# Antibody Fv design against a gammaproteobacterial STAS domain

Target, a STAS domain-containing protein from Gammaproteobacteria: MQAELRQSAPGAWQVIGSVTLQTATELLELPGPAAGNGELHIDWSRVEVVDSAAVALMIEWLRQARQADVRLRFSGLSAPLRNLLQVFDLDAPLAGVLA

Starting Fv: VH: EVKLEESGGGLVQPGGSMKLSCAASGFTFSDVSMDWVRQSPEKGLEWVAEIRTKKYKYAIHYAESVKGRFTVSRDDSKSSVYLQMNSLRAEDTGIYYCSGAGFAYWGQGTLVTVSA VL: QVVLTQSPGIMSASPGEKVTITCSASSSVNNMYWFQQKPGTSPKLWIYSTSFLASGVPARFRGSGSGTSYSLTISRMEAEDAATYYCQQDRGYPITFGGGTKLEIK

Predicted structure:
């Protein structure tokens, strides 16, 4: 199963499929450009499988967004992905970027 | 300026075939997934097909109502997307739009009329 | 497949009036998208990711909602807002649109 990004609107994207150690490197580049208001939204609701690479990808995308002065938000996280954030003690630090 | 221009519509008999084209400009076509959407008074807006980029191996999805009868394709060298429509039915009548970048870009539409 | 039911089908509003158009999904979706269409033209993306205005959309428009219930609100109706509005979801395939709401100016 592959991982991919689908654009749903200017500055809005869906992650689809499996985001795992085997697939996440295909998605390392933050999708863009951001919307005209500087917002970039990534919807995880179509992701079927995650492992710790998904958390690493979220953090890397947040790093890239900060460097580009882009306001990045995530939505649609599954319970497994939210649990992974909790295991890494990232649930509270990332609460402001979760929708 | 982003521009999508559909062509190839017209009148066709039930059971017939027709190929629509959509020429794109004003953006890097090869980086953008493309869709076909049709509109009729009876069904409103109806998504028809999606074709992804080369990065995603040109993955294709169809609405159930057209699967097996319609084929979407793209030619990145010509910045064009196509819809081959076979075994046309009266309910396929409508305005066909080419759309891209998650329905951010729309052409003007081309009318397809399927009537005996 | 997710069926989107818009309400009302047709409505009229006077200039300055608050307008609310609703979109109900047959099962939960993560985001809603809205399109404006005027006669003789193609649809235009109006609101994306539930609450974000597309480029050029007046600030009087607002999108909101979650789960199965979403709305488009115009705080003060203007004559130029008369159009048909469609909601759309992309939770999964097939991608589906609502049946539309025709908004007329009185």
């Amino acid at each position: 199963m592959q991982a991919e990004l689908r654009q749903s609107a200017p500055g809005a994207w869906q992650v689809i499929g499996s985001v795992t150690l085997q697939t996440a490197t295909e998605l390392l580049e933050l999708p863009g450009p951001a919307a005209g208001n500087g917002e970039l939204h990534i919807d995880w609701s179509r992701v079927e499988v995650v492992d710790s690479a998904a958390v690493a990808l979220m953090i890397e995308w947040l790093r890239q967004a900060r460097q580009a002065d882009v306001r990045l938000r995530f939505s649609g996280l599954s319970a497994p992905l939210r649990n992974l954030l909790q295991v890494f003690d990232l649930d509270a630090p990332l609460a402001g970027v979760l929708a | 300026e982003v521009k999508l221009e559909e062509s190839g519509g017209g009148l066709v008999q039930p059971g017939g075939s027709m190929k629509l084209s959509c020429a794109a400009s004003g953006f890097t076509f090869s980086d953008v997934s493309m869709d076909w959407v049709r509109q009729s008074p009876e069904k409103g807006l109806e998504w028809v097909a999606e074709i992804r980029t080369k990065k995603y191996k040109y993955a294709i999805h169809y609405a159930e109502s057209v699967k097996g009868r319609f084929t979407v394709s793209r030619d990145d060298s010509k910045s064009s997307v196509y819809l081959q429509m076979n075994s046309l039915r009266a309910e396929d009548t409508g305005i066909y739009y080419c759309s891209g970048a998650g329905f951010a870009y729309w052409g003007q539409g081309t009318l397809v009329t399927v009537s005996a | 497949q997710v069926v989107l039911t818009q309400s009302p089908g047709i409505m009229s509003a006077s200039p300055g009036e608050k307008v609310t158009i609703t979109c109900s999904a047959s099962s939960s979706v993560n985001n809603m998208y809205w399109f404006q269409q005027k006669p003789g033209t193609s649809p235009k993306l109006w609101i994306y990711s539930t609450s974000f205005l597309a480029s050029g959309v007046p600030a009087r428009f607002r999108g909101s909602g979650s789960g199965t219930s979403y709305s488009l609100t115009i705080s003060r109706m203007e004559a130029e807002d008369a159009a048909t509005y469609y909601c759309q979801q992309d939770r999964g395939y097939p991608i589906t649109f609502g049946g539309g709401t025709k908004l007329e100016i009185k």

Heavy- and light-chain residues carry the prefixes H: and L:, and target residues have none. Numbering is sequential along each chain and follows no antibody scheme. All structures and binding changes here were computed by a structure prediction model, and none was measured.

The site lay mainly on the target's N-terminal strands, around E4 to Q14, and the neighbouring stretch from H41 to R46. In the starting model, H:E50 and L:D90 formed salt bridges with R6, and H:R52 formed one with E4. H:Y56 lay along E4 and L5, while L:Y33, L:L45, L:Y48 and H:A104 covered the turn from S8 to A12. L:N30 and L:S49 hydrogen-bonded to D43 and H41, respectively.

Each step was made on the best design so far, called the parent sequence, and compared with it.

## 1. L:Y33V

The sequence containing L:Y33V was predicted to bind the target far more loosely. L:Y33, in CDR-L1, had rested against S8 and hydrogen-bonded to it, and the variant could not be placed reliably on the target. Valine is much shorter and has no hydroxyl, so it probably supplied neither contact. The tyrosine was kept.

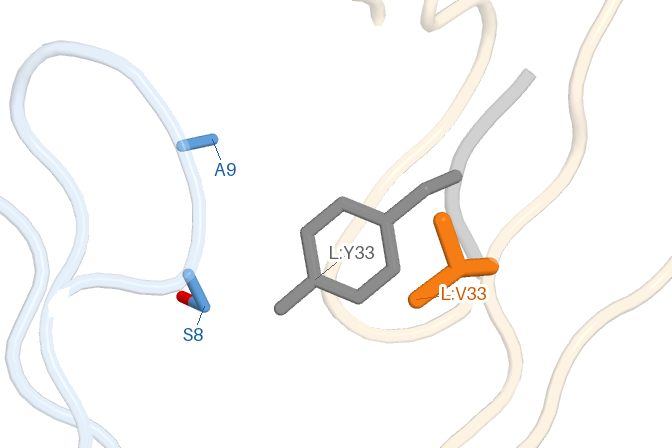
L:Y33V near target S8 and A9, with the old side chain in gray, the new one in orange and target residues in blue. Here and below, any dashes link polar atoms that lie close in one sampled model; only those that persist from model to model count as bonds in the text.

## 2. L:N31R

Following L:N31R, the complex showed severely impaired binding in the prediction. L:N31, also in CDR-L1, had only grazed D43 and S75. An arginine might seem a natural partner for D43, but no dependable binding arrangement emerged. The long side chain may have lacked room so close to the target's strands, and it was not carried forward.

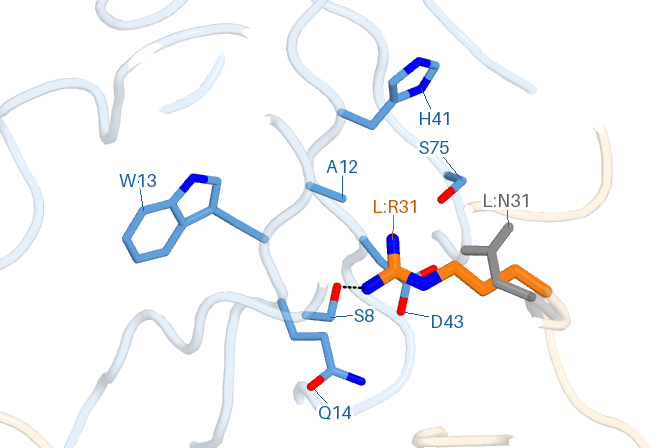
L:N31R with target S8, Q14, H41, D43 and S75 among the surrounding residues.

## 3. L:R91T

The L:R91T substitution sharply reduced predicted affinity. L:R91, in CDR-L3, had made only marginal contact with R46, and with threonine the model was unsure how the proteins met. Removing a positive charge near a target arginine therefore brought no benefit, and the faint original contact did not explain a loss this large. The parent sequence was unchanged.

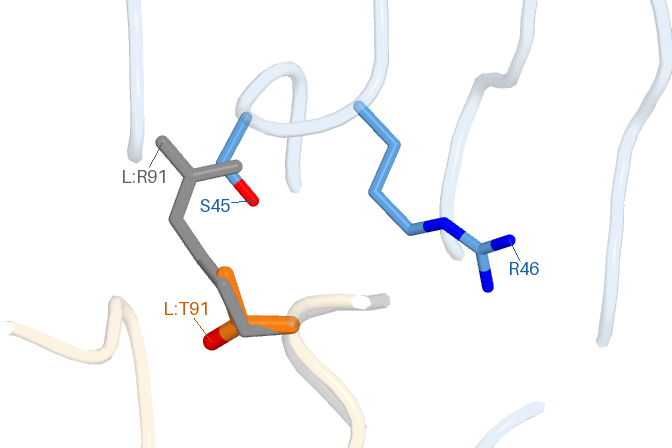
L:R91T beside target S45 and R46.

## 4. L:F52Y/L:A54M

For the CDR-L2 pair L:F52Y/L:A54M, predicted binding improved. L:F52 had just brushed E39, whereas the tyrosine lay against H41. L:A54 had no consistent target contact, whereas the methionine reached P10.

Both contacts made chemical sense: an aromatic ring can pack with histidine, and a flexible nonpolar chain can fit around proline. Since the replacements came together, neither could be credited alone. This variant became the parent sequence.

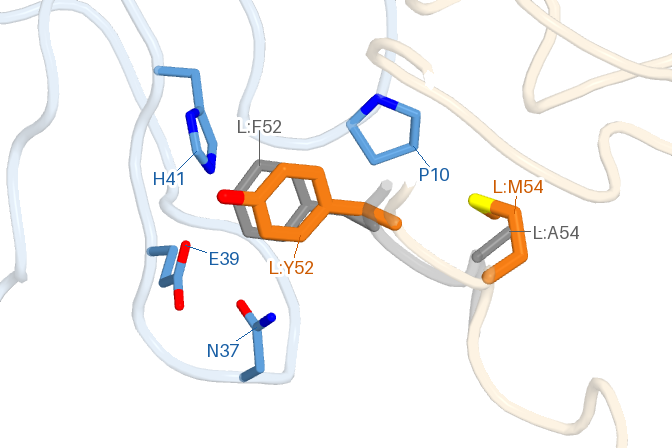
L:F52Y/L:A54M with target P10, N37, E39 and H41.

## 5. L:Y93H

With L:Y93H, the modelled complex seemed far more loosely bound. L:Y93, in CDR-L3, had leaned against R46, and the histidine variant gave no trustworthy structure of the complex. Histidine's smaller, more polar ring probably offered too little surface to the arginine side chain. The replacement was dropped.

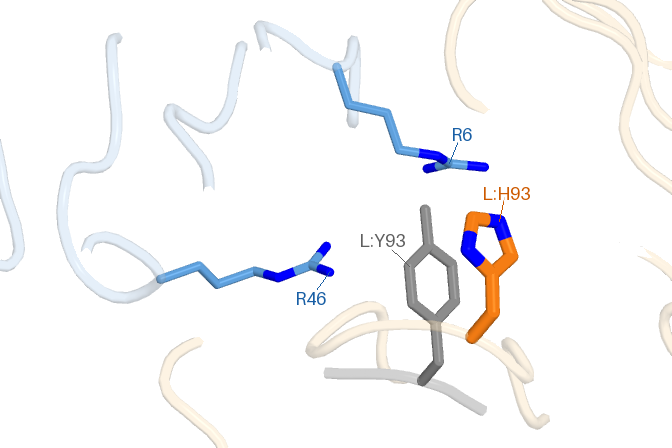
L:Y93H near target R6 and R46.

## 6. L:Y93W

In the computational screen, L:Y93W was predicted to strengthen binding. Tyrosine had touched R46 alone, but tryptophan contacted both R46 and R6. H:E50 also gained packing against R6.

The broad, electron-rich indole ring suits arginine, both through cation–π attraction and through contact with its aliphatic stem. Spanning two arginines was the likely source of the gain. L:W93 joined the parent sequence.

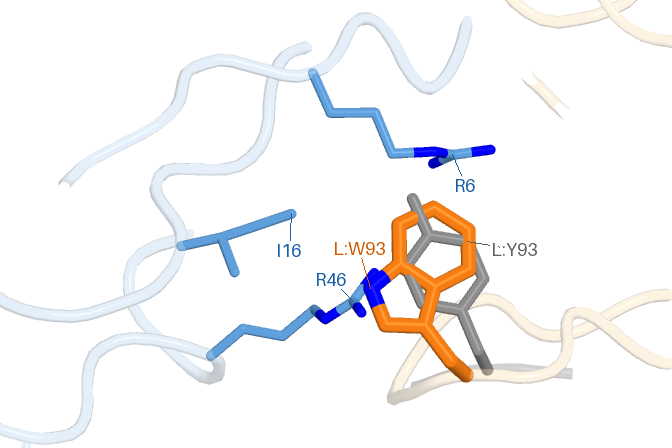
L:Y93W with target R6, I16 and R46.

## 7. L:R91Y

The sequence containing L:R91Y was expected to bind much more loosely. In the parent sequence, L:R91 now lay against S45 and hydrogen-bonded to its backbone, while its own backbone bonded to R46. With tyrosine, the Fv's position on the target became uncertain. A rigid ring presumably could not reproduce arginine's flexible reach toward the S45 backbone. The arginine stayed.

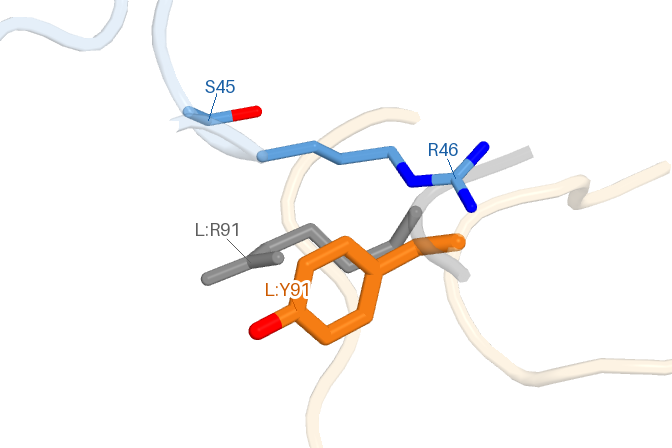
L:R91Y beside target S45 and R46.

## 8. L:N30I

Following L:N30I, the model showed greatly impaired binding. L:N30, in CDR-L1, had hydrogen-bonded to D43 and S75 and nestled against D43 and S45. No reliable complex was obtained with isoleucine. Although similar in size, its side chain cannot hydrogen-bond, and it would probably have left the D43 carboxylate facing hydrocarbon. It was not adopted.

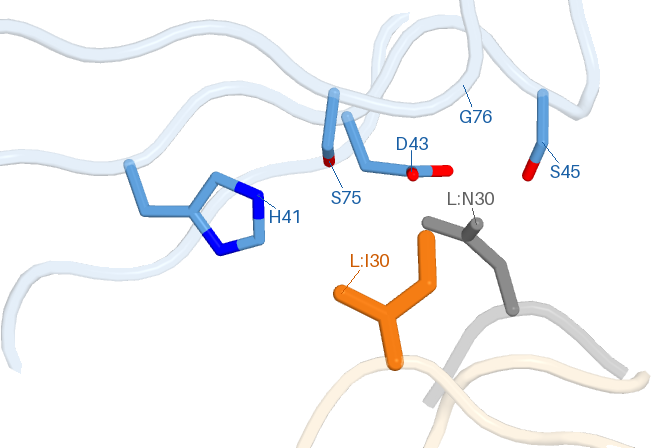
L:N30I with target H41, D43, S45, S75 and G76.

## 9. H:S33A

The H:S33A substitution enhanced predicted affinity. Neither serine nor alanine at this CDR-H1 position touched the target consistently, and the changes appeared elsewhere. H:K55 gained a hydrogen bond to the E26 backbone, and H:Y56 exchanged packing against L5 for a hydrogen bond to its backbone. Less favorably, H:R52 came close to the like-charged R6, and L:R91 lost its backbone bond to R46.

Removing the hydroxyl may have let the neighbouring CDR-H2 settle differently, though the contacts did not establish a cause. H:A33 was carried forward.

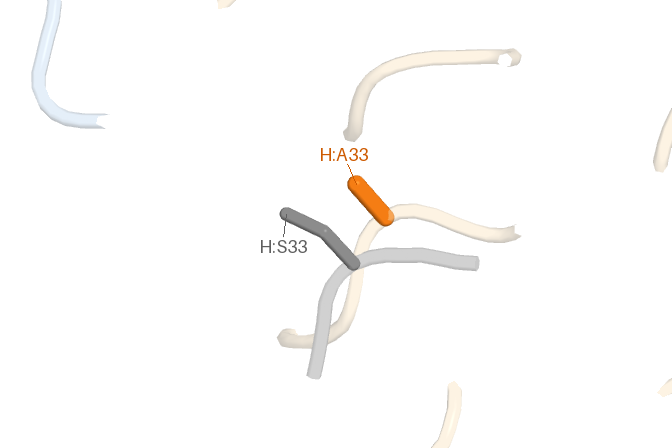
H:S33A, with no target residue close enough to be drawn.

## 10. L:W93Y

For the reversion L:W93Y, predicted binding worsened greatly. Tyrosine kept the contact with R46 but gave up the one with R6. The bond from H:K55 to E26 and the packing of L:D90 against Q14 also disappeared, although H:Y56 regained its packing with L5. This supported the inference from step 6 that the larger ring was needed to engage both arginines. Tryptophan remained in the parent sequence.

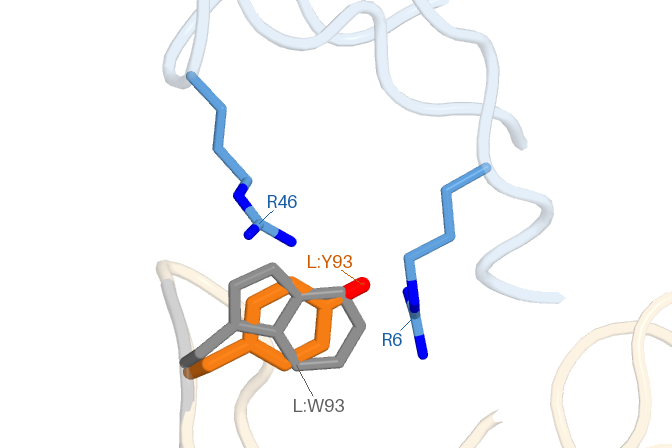
L:W93Y near target R6 and R46.

## 11. L:R91Y

With L:R91Y, now in the presence of H:A33, the predicted complex seemed much more loosely bound. The arginine's packing and hydrogen bond at S45 gave way to a bond from the tyrosine's backbone to R46. L:N30 lost its bond to S75, L:L45 its contact with A9, and L:D90 its packing against Q14. These scattered losses suggested that the light chain sat less well without the arginine, which was retained.

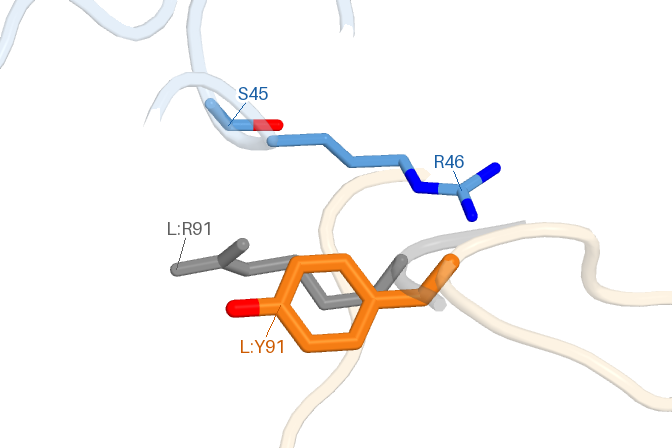
L:R91Y next to target S45 and R46.

## 12. H:V32S/L:R91Y

H:V32S/L:R91Y was predicted to weaken binding. Position H:32, in CDR-H1, had no lasting target contact with either side chain. L:Y91 lay against S45 and R46 and bonded to R46 through its backbone, but lacked arginine's hydrogen bond to S45. L:W93 lost contact with R46, L:N30 with S75, and L:D90 no longer packed against Q14.

The drop was milder than with L:R91Y alone, but the contacts did not show how H:V32S might have softened it. Neither replacement was kept.

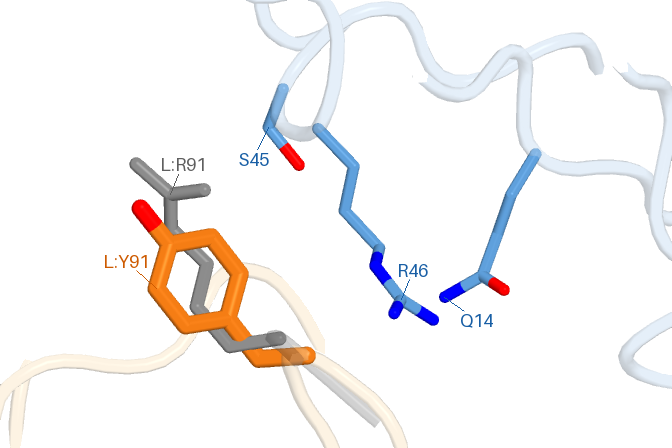
The L:R91Y replacement of this pair, with target Q14, S45 and R46.

## 13. L:N30I

The sequence containing L:N30I, this time with H:A33, was predicted to bind far more loosely. Asparagine had still been bonded to D43 and S75 and in contact with S45, and isoleucine again left the complex poorly defined. The same result in two backgrounds suggested that this patch needed a polar partner. The parent sequence stood.

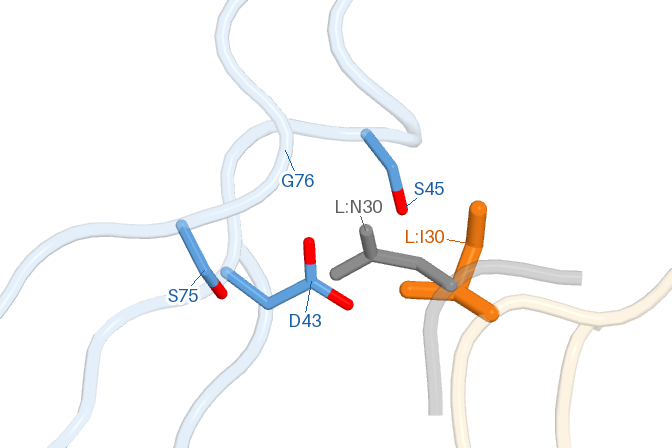
L:N30I with target D43, S45, S75 and G76.

## 14. L:W93F

Following L:W93F, computed binding was heavily impaired. Phenylalanine held neither R6 nor R46 consistently. L:N30 traded its bond to D43 for one to S45, and H:K55 lost its bond to E26. H:R52 was no longer close to R6, but any relief of repulsion evidently did not compensate. Aromatic character alone appeared insufficient at L:93, and the replacement was discarded.

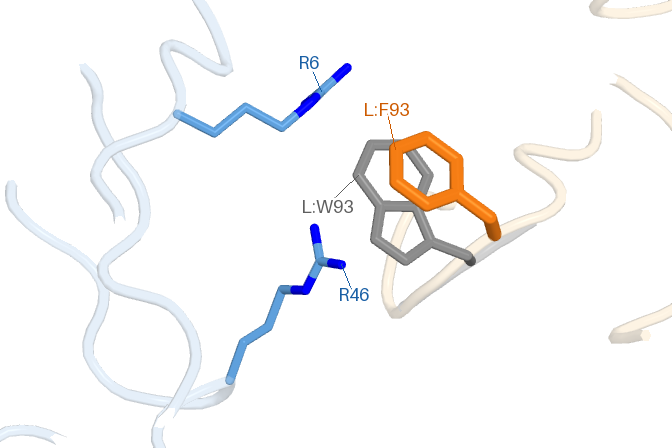
L:W93F near target R6 and R46.

## 15. L:M54L/L:W93F

The L:M54L/L:W93F replacements greatly reduced predicted affinity. Leucine lost methionine's contact with P10 and only skimmed A9, while phenylalanine made glancing contact with R6 and none with R46. L:N30 came away from D43 and H:K55 from E26, although L:R91 regained its backbone bond to R46. Because L:W93F alone had already caused a large predicted loss, the cost of L:M54L could not be judged. Neither was carried forward.

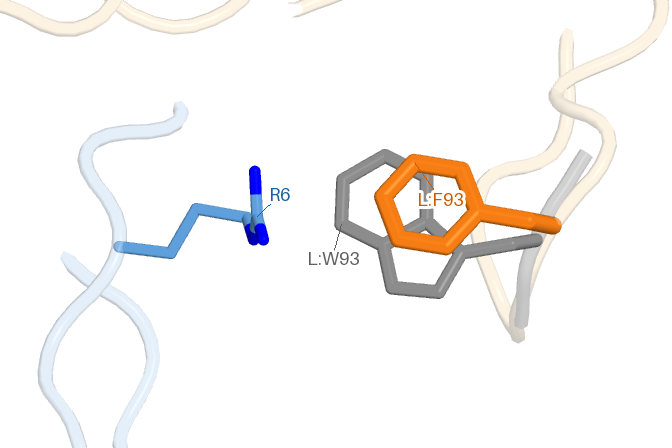
L:W93F near target R6, with the old binder laid onto the new pose.

## Best design

The best design was the parent sequence from step 9, carrying H:S33A/L:F52Y/L:A54M/L:Y93W. It was predicted to bind far better than the starting Fv, with a confidently modelled interface.

Final Fv: VH: EVKLEESGGGLVQPGGSMKLSCAASGFTFSDVAMDWVRQSPEKGLEWVAEIRTKKYKYAIHYAESVKGRFTVSRDDSKSSVYLQMNSLRAEDTGIYYCSGAGFAYWGQGTLVTVSA VL: QVVLTQSPGIMSASPGEKVTITCSASSSVNNMYWFQQKPGTSPKLWIYSTSYLMSGVPARFRGSGSGTSYSLTISRMEAEDAATYYCQQDRGWPITFGGGTKLEIK

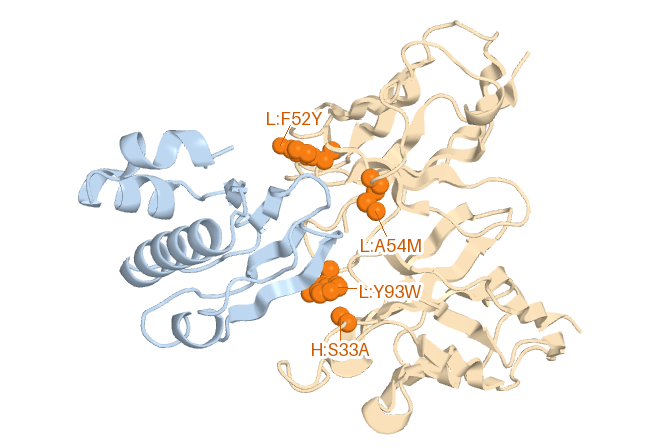
The whole final complex, with the target in pale blue, the binder in pale orange and side chains that differ from the start as orange spheres.

## What the target wants from a binder

The predictions favored a large aromatic side chain at the target's two arginines. Tryptophan at L:93 spanned R6 and R46, and tyrosine, phenylalanine and histidine all fared less well. Acidic H:E50 and L:D90 paired with R6, and H:R52 with E4, although none of these three was varied.

Around D43, S45 and S75, the models favored hydrogen-bonding side chains: asparagine at L:30 and L:31, and arginine at L:91 reaching the S45 backbone. Tyrosine at L:33 suited S8. At the edge of the site, L:Y52 and L:M54 were favored as a pair, contacting H41 and P10. Alanine at H:33 appeared to help indirectly.

The changes to avoid, according to these predictions, were a smaller ring at L:93, valine at L:33, isoleucine at L:30, arginine at L:31, and threonine or tyrosine at L:91. Light contact did not make a position safe to change: L:N31 and L:R91 hardly met the target at first, yet both hydrogen-bonded to it in the final model.